Interviewer: The target is a helix-turn-helix domain-containing protein from Bacillales: MTVEVATNELEDIITKAVQKAIQAAHHEFIDSGWLSLKEGAKYAGVSYNTLMKYRTLGLQVCEIDGVKRISRKEIDRFFQEHSF

The starting design is a 65-residue minibinder: SKEEKAEEAREKFKGLFELLDELEEYYLRKLKKSPKKSKRVKEIFKNARKLLKAGEELIVEEILQ

This is the structural model for those sequences.
């Protein structure tokens, strides 16, 4: 592709690259809703041991092949249900 | 914390702005003989920075809400 033709194509390429970078950042910082149990404790504002205690009170933890995860939604649900 | 996560996002976008600056410099050097094309390159990167900044602001605002 020649430089003379590339200026219009350059606009397309750069715009699409910026859009993709924004989408990737959104995924990284916003849509990543599954946490390790240590991250979940930090999100909930409690110690790891306190989070583990909450499991006996009905906090749901996902386990796949030995790897434990907890969603932000589940933490929020648990606190809402224990609010007065 | 939300503040730490927002700062991490800002650092990521800082790197993206620096990359745009480097790419613009490259194309301006390549096209320095053509004032028309140099003007178009500057406009392309100006618009790219506007878009990137808007994306950064939306993501940081959502983190901090």
């Amino acid at each position: 592709m020649t430089v003379e033709v590339a200026t219009n194509e350059l606009e397309d390429i750069i715009t699409k690259a910026v859009q993709k970078a924004i989408q990737a950042a959104h995924h990284e910082f916003i849509d990543s809703g599954w946490l390790s149990l240590k991250e979940g404790a930090k999100y909930a504002g409690v110690s790891y041991n306190t989070l583990m205690k909450y499991r006996t009170l009905g906090l749901q933890v996902c386990e796949i092949d030995g790897v434990k995860r907890i969603s932000r939604k589940e933490i929020d649900r648990f606190f809402q249900e224990h609010s007065f | 914390s939300k503040e730490e996560k927002a700062e991490e996002a800002r650092e990521k976008f800082k790197g993206l702005f620096e990359l745009l600056d480097e790419l613009e410099e490259y194309y301006l050097r390549k096209l320095k003989k053509s004032p028309k094309k140099s003007k178009r390159v500057k406009e392309i990167f100006k618009n790219a920075r506007k878009l990137l900044k808007a994306g950064e602001e939306l993501i940081v605002e959502e983190i901090l809400q």

How does it sit?

Designer: Two binder helices lie along a helical stretch of the target. At one end, binder K5, E8, A9, K12 and I63 gather around target F29. In the middle, binder F13, L16, L20, F45, L51, L52 and I59 cover a nonpolar strip that includes target I14, V18, A21, I22 and A25. At the other end, binder Y27, K30, K37, R40 and I44 meet target V3, T7, L10 and E11. Every structure and outcome here comes from computation rather than measurement.

Interviewer: Gain, loss or no change from I63F?

Designer: A predicted loss. Binder I63, near the end of helix 2, rests against target F29. A second aromatic ring may be too bulky there, but the variant has no reliable pose to confirm that.

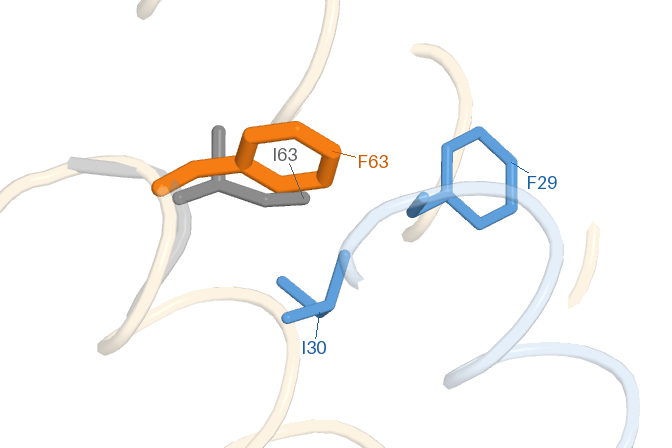
I63F laid onto the earlier design's pose, with the old side chain gray, the new one orange, and target F29 and I30 blue. Only one of the repeated predictions is pictured each time, with dashes for its possible hydrogen bonds; a bond that most other predictions lack is treated as absent in the text.

Interviewer: Would A9L help or hurt the interaction with the target?

Designer: Neither, really, in the prediction. Binder A9, on helix 1, touches target F29. Leucine offers more nonpolar surface, but the variant's placement is uncertain, so I can't say whether that surface is used. Alanine stays.

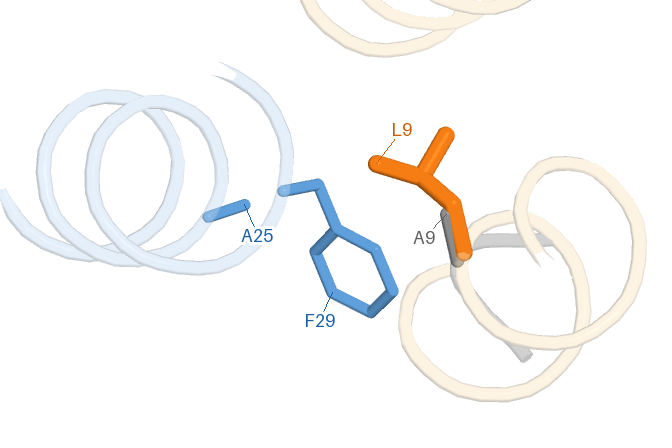
A9L beside target A25 and F29.

Interviewer: If I left K12V with K42R off my panel, would I miss a better binder?

Designer: No, it's predicted to bind about the same. On binder helix 1, valine gives up K12's salt bridge to target E28 but still touches target F29. Position 42, on helix 2, makes no consistent target contact with either side chain. Neither substitution is kept.

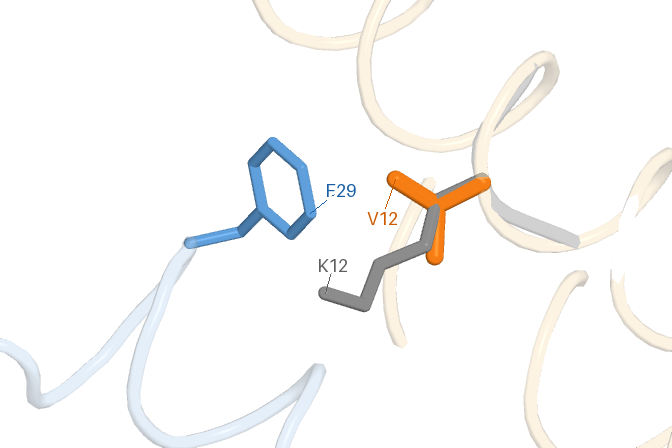
K12V beside target F29, with the old binder laid onto the new pose.

Interviewer: What happens to binding if we go with K37R?

Designer: Predicted binding is roughly unchanged. Binder K37, on helix 2, lies against target T7, while arginine lies against target V3. The side chain remains long and positive, and seems merely to trade partners.

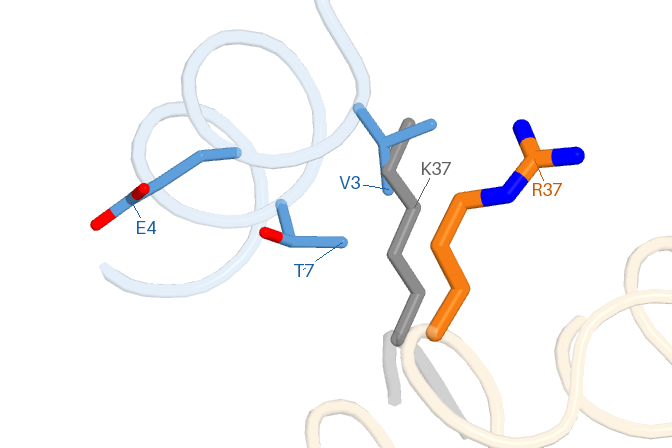
K37R with target V3, E4 and T7.

Interviewer: Is R40Q a neutral change as far as binding goes?

Designer: Yes, neutral as modelled. Binder R40, on helix 2, leans on target T7. Glutamine keeps that contact and adds a hydrogen bond to it, which apparently brings no net benefit. Arginine stays.

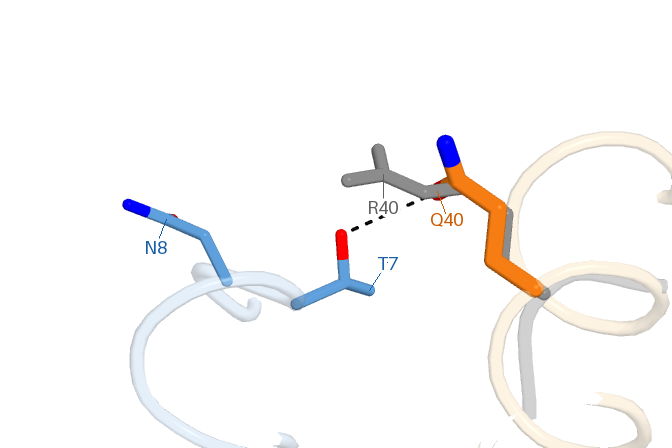
R40Q with target T7 and N8.

Interviewer: Would ordering A9W with L52W give me a better binder than I have now?

Designer: No, a worse one, by prediction. Binder A9 touches target F29, and L52, on helix 2, meets target V18 and I22. Tryptophan could crowd either site, but the pose is uncertain and I can't blame either substitution alone.

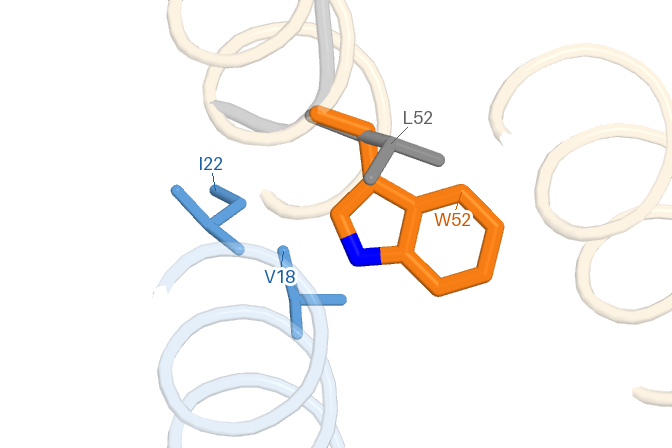
L52W laid onto the earlier design's pose, beside target V18 and I22.

Interviewer: Gain, loss or no change from A48I?

Designer: A computed loss. Binder A48, on helix 2, only grazes target I14 and V18, and the isoleucine variant can't be placed with confidence. Light contact need not mean spare room: a branched side chain may disturb how its neighbours fit.

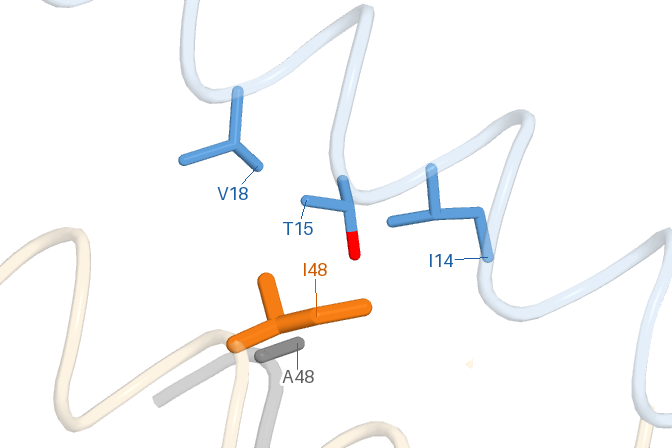
A48I with target I14, T15 and V18.

Interviewer: Would G55W help or hurt?

Designer: It's predicted to hurt. Binder G55, on helix 2, just brushes target I22. Having no side chain may let the helix approach closely, which tryptophan would obstruct. That is an inference, since the variant lacks a dependable pose.

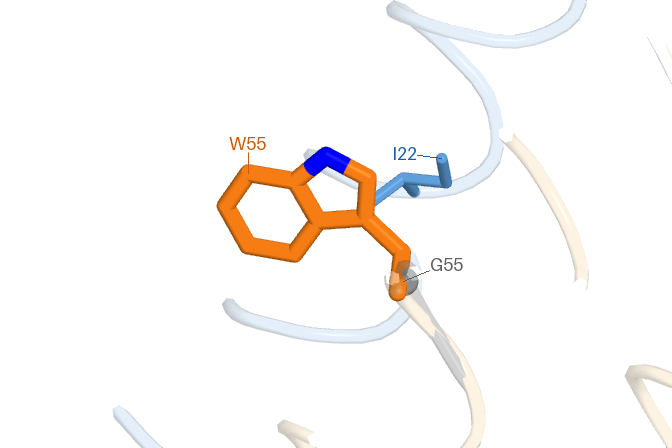
G55W laid onto the earlier design's pose, beside target I22.

Interviewer: Would skipping A48F with E62W mean missing a better binder?

Designer: No, predicted binding declines. Binder A48 sits near target I14 and V18, and E62, late in helix 2, contacts target I30. The new contacts are uncertain. Crowding at 48 would agree with A48I, but this pair doesn't separate the two effects. The starting sequence remains the best design so far.

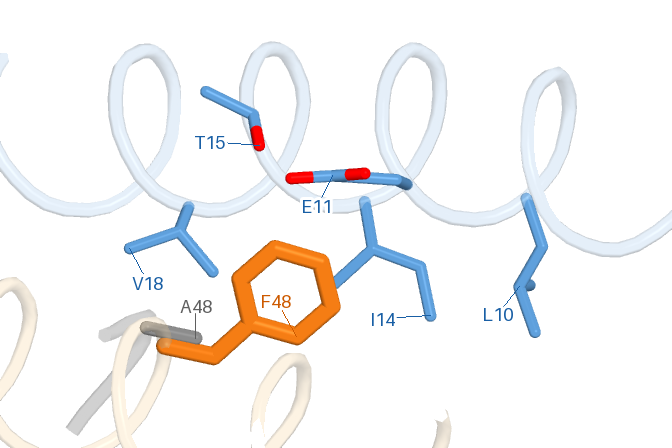
A48F with target L10, E11, I14, T15 and V18.

Interviewer: What happens if we go with E8A and L31M?

Designer: Predicted binding improves. Both are on binder helix 1. Alanine at 8 keeps the contact with target F29 while removing a charge beside that ring. L31 hardly reaches target V3, whereas the flexible methionine settles against target T7. Binder I44 also picks up target L10. Either substitution could be responsible, and both carry forward.

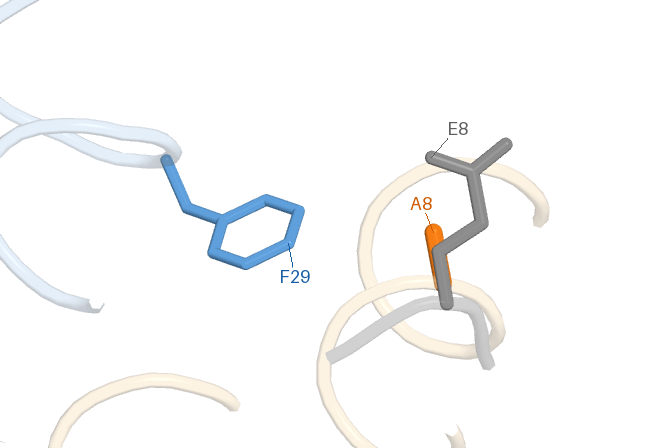
E8A beside target F29.

Interviewer: Is Y27T with R40N neutral on that background?

Designer: Yes, neutral in the prediction. Binder Y27, on helix 1, rests on target L10, which threonine scarcely reaches. In the best design so far, R40 also forms a salt bridge with target E11; asparagine loses it but still touches target T7. Binder M31 and K37 lose target T7, and binder L51 loses target I22. The contacts don't explain why these losses are tolerated. The pair isn't kept.

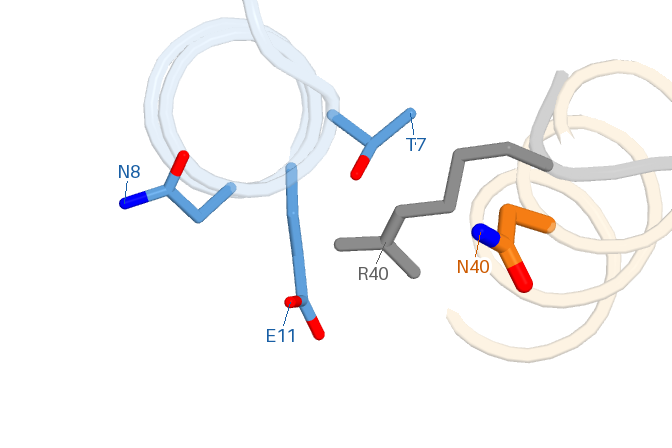
R40N with target T7, N8 and E11.

Interviewer: Would ordering Y27A give me a better binder than I have now?

Designer: Yes, a better one is predicted. Alanine only skims target L10, where tyrosine lay against it, and binder I44 loses its contact with that leucine too. Lost contacts don't explain a gain. Perhaps removing the ring eases the fit; threonine removes it too, but R40N may have masked any benefit. Y27A joins the best design so far.

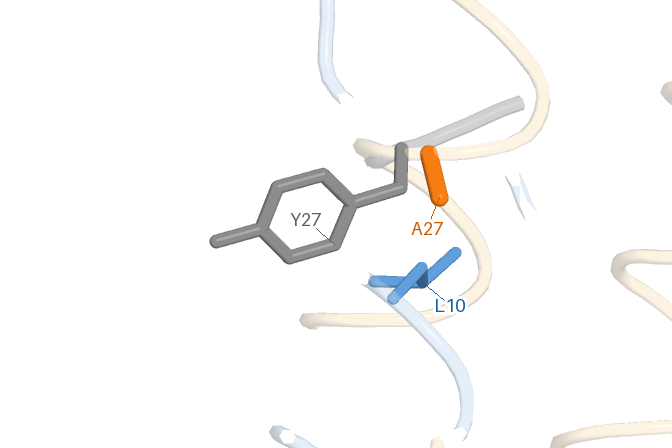
Y27A beside target L10.

Interviewer: Gain, loss or no change from L58A?

Designer: No predicted change. Neither leucine nor alanine at this position on binder helix 2 holds a contact with the target, which probably accounts for it. Leucine stays.

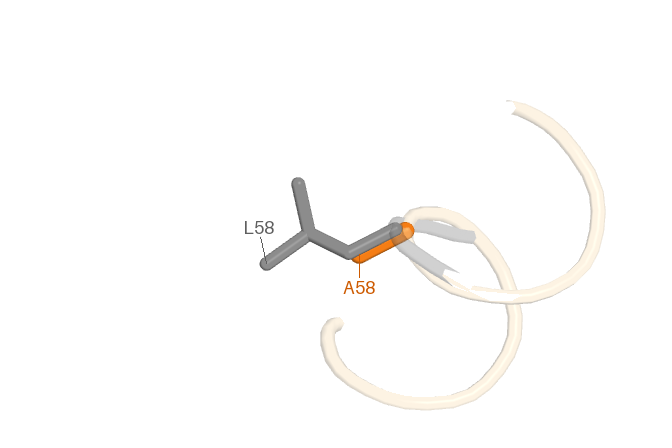
L58A, with no target residue close enough to be drawn.

Interviewer: Would K37S help or hurt the interaction?

Designer: Help, according to the prediction. Binder K37 lies against target T7, while serine only brushes target V3 and T7. Binder M31 also loses its contact with that threonine. Since arginine was neutral on the starting design, a long, positive side chain may suit this spot less than a small one, though the contacts don't show why. Serine carries forward.

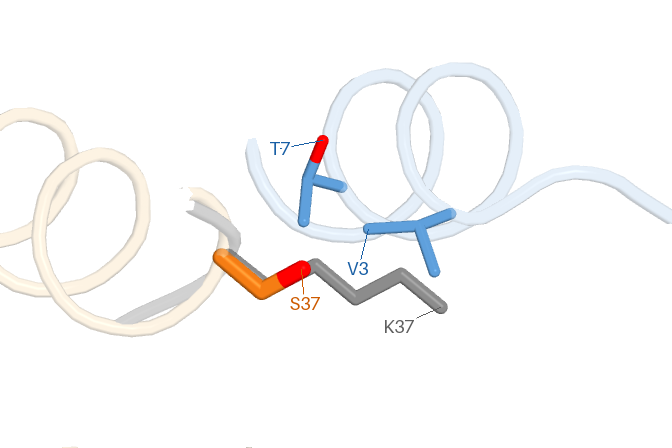
K37S with target V3 and T7, the old binder laid onto the new pose.

Interviewer: If I passed over K12V alone on this design, would I miss a better binder?

Designer: No, it's expected to bind about the same. Again the salt bridge to target E28 goes and the contact with target F29 remains. Exposed salt bridges often contribute little because water competes for both charges, and that may apply here. Lysine stays.

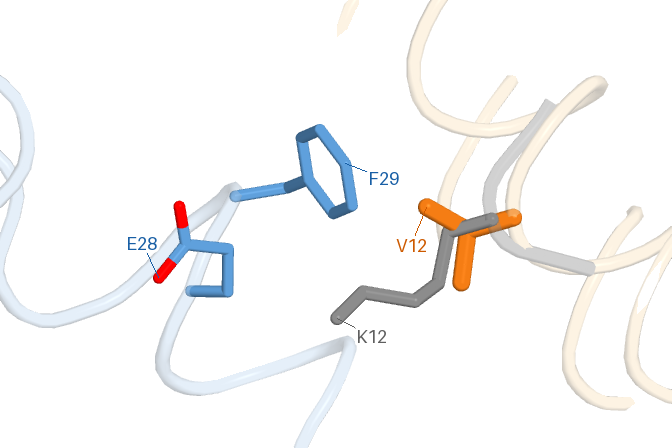
K12V with target E28 and F29.

Interviewer: What happens to binding with S37G?

Designer: It's predicted to improve. Glycine, like serine, makes only glancing contact with target V3 and T7, but binder I44 gains target I14. Glycine's small size or backbone freedom may let helix 2 settle more favorably. The substitution is kept.

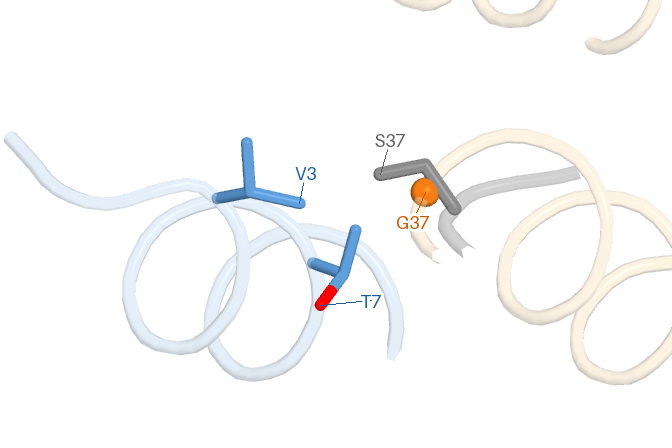
S37G with target V3 and T7.

Interviewer: Which design is best overall?

Designer: The one carrying E8A, Y27A, L31M and K37G. It has a confidently modelled interface, with binder M31 again touching target T7, and is predicted to bind far better than the start: SKEEKAEAAREKFKGLFELLDELEEYALRKMKKSPKGSKRVKEIFKNARKLLKAGEELIVEEILQ

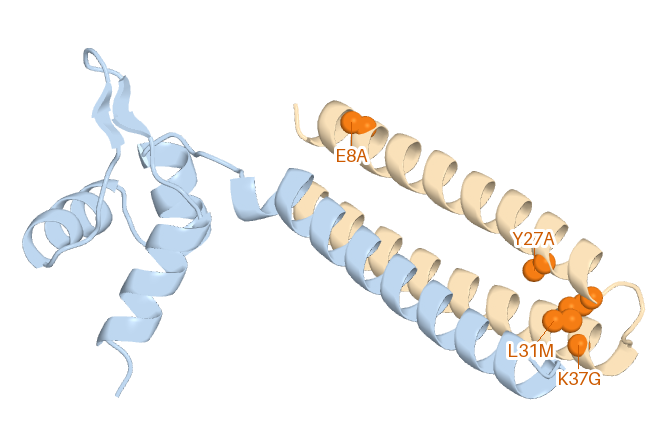
The final complex, with the target pale blue, the binder pale orange, and the side chains that differ from the start as orange spheres.

Interviewer: So what does this target want from a binder?

Designer: The predictions favor nonpolar cover along its helical face. Binder I44 and F45 meet target I14; binder L20, L51 and L52 meet target V18; and binder L16, F13 and I59 cover target A21 and A25. Binder K5, A8, A9, K12 and I63 surround target F29, with K5 hydrogen bonding to its backbone. Many of these positions were never varied, so their importance is inferred from the structure.

Near target V3, T7 and L10, the predictions favor small binder residues: alanine at 27 and glycine at 37. Alanine at 8 and methionine at 31 are supported only as a pair, while the salt bridges from binder 12 and 40 appear dispensable. The predictions argue against added bulk at binder 48, 55 and 63, and against paired tryptophans at 9 and 52. They favor keeping the nonpolar middle as it is and trimming selected side chains at the edge.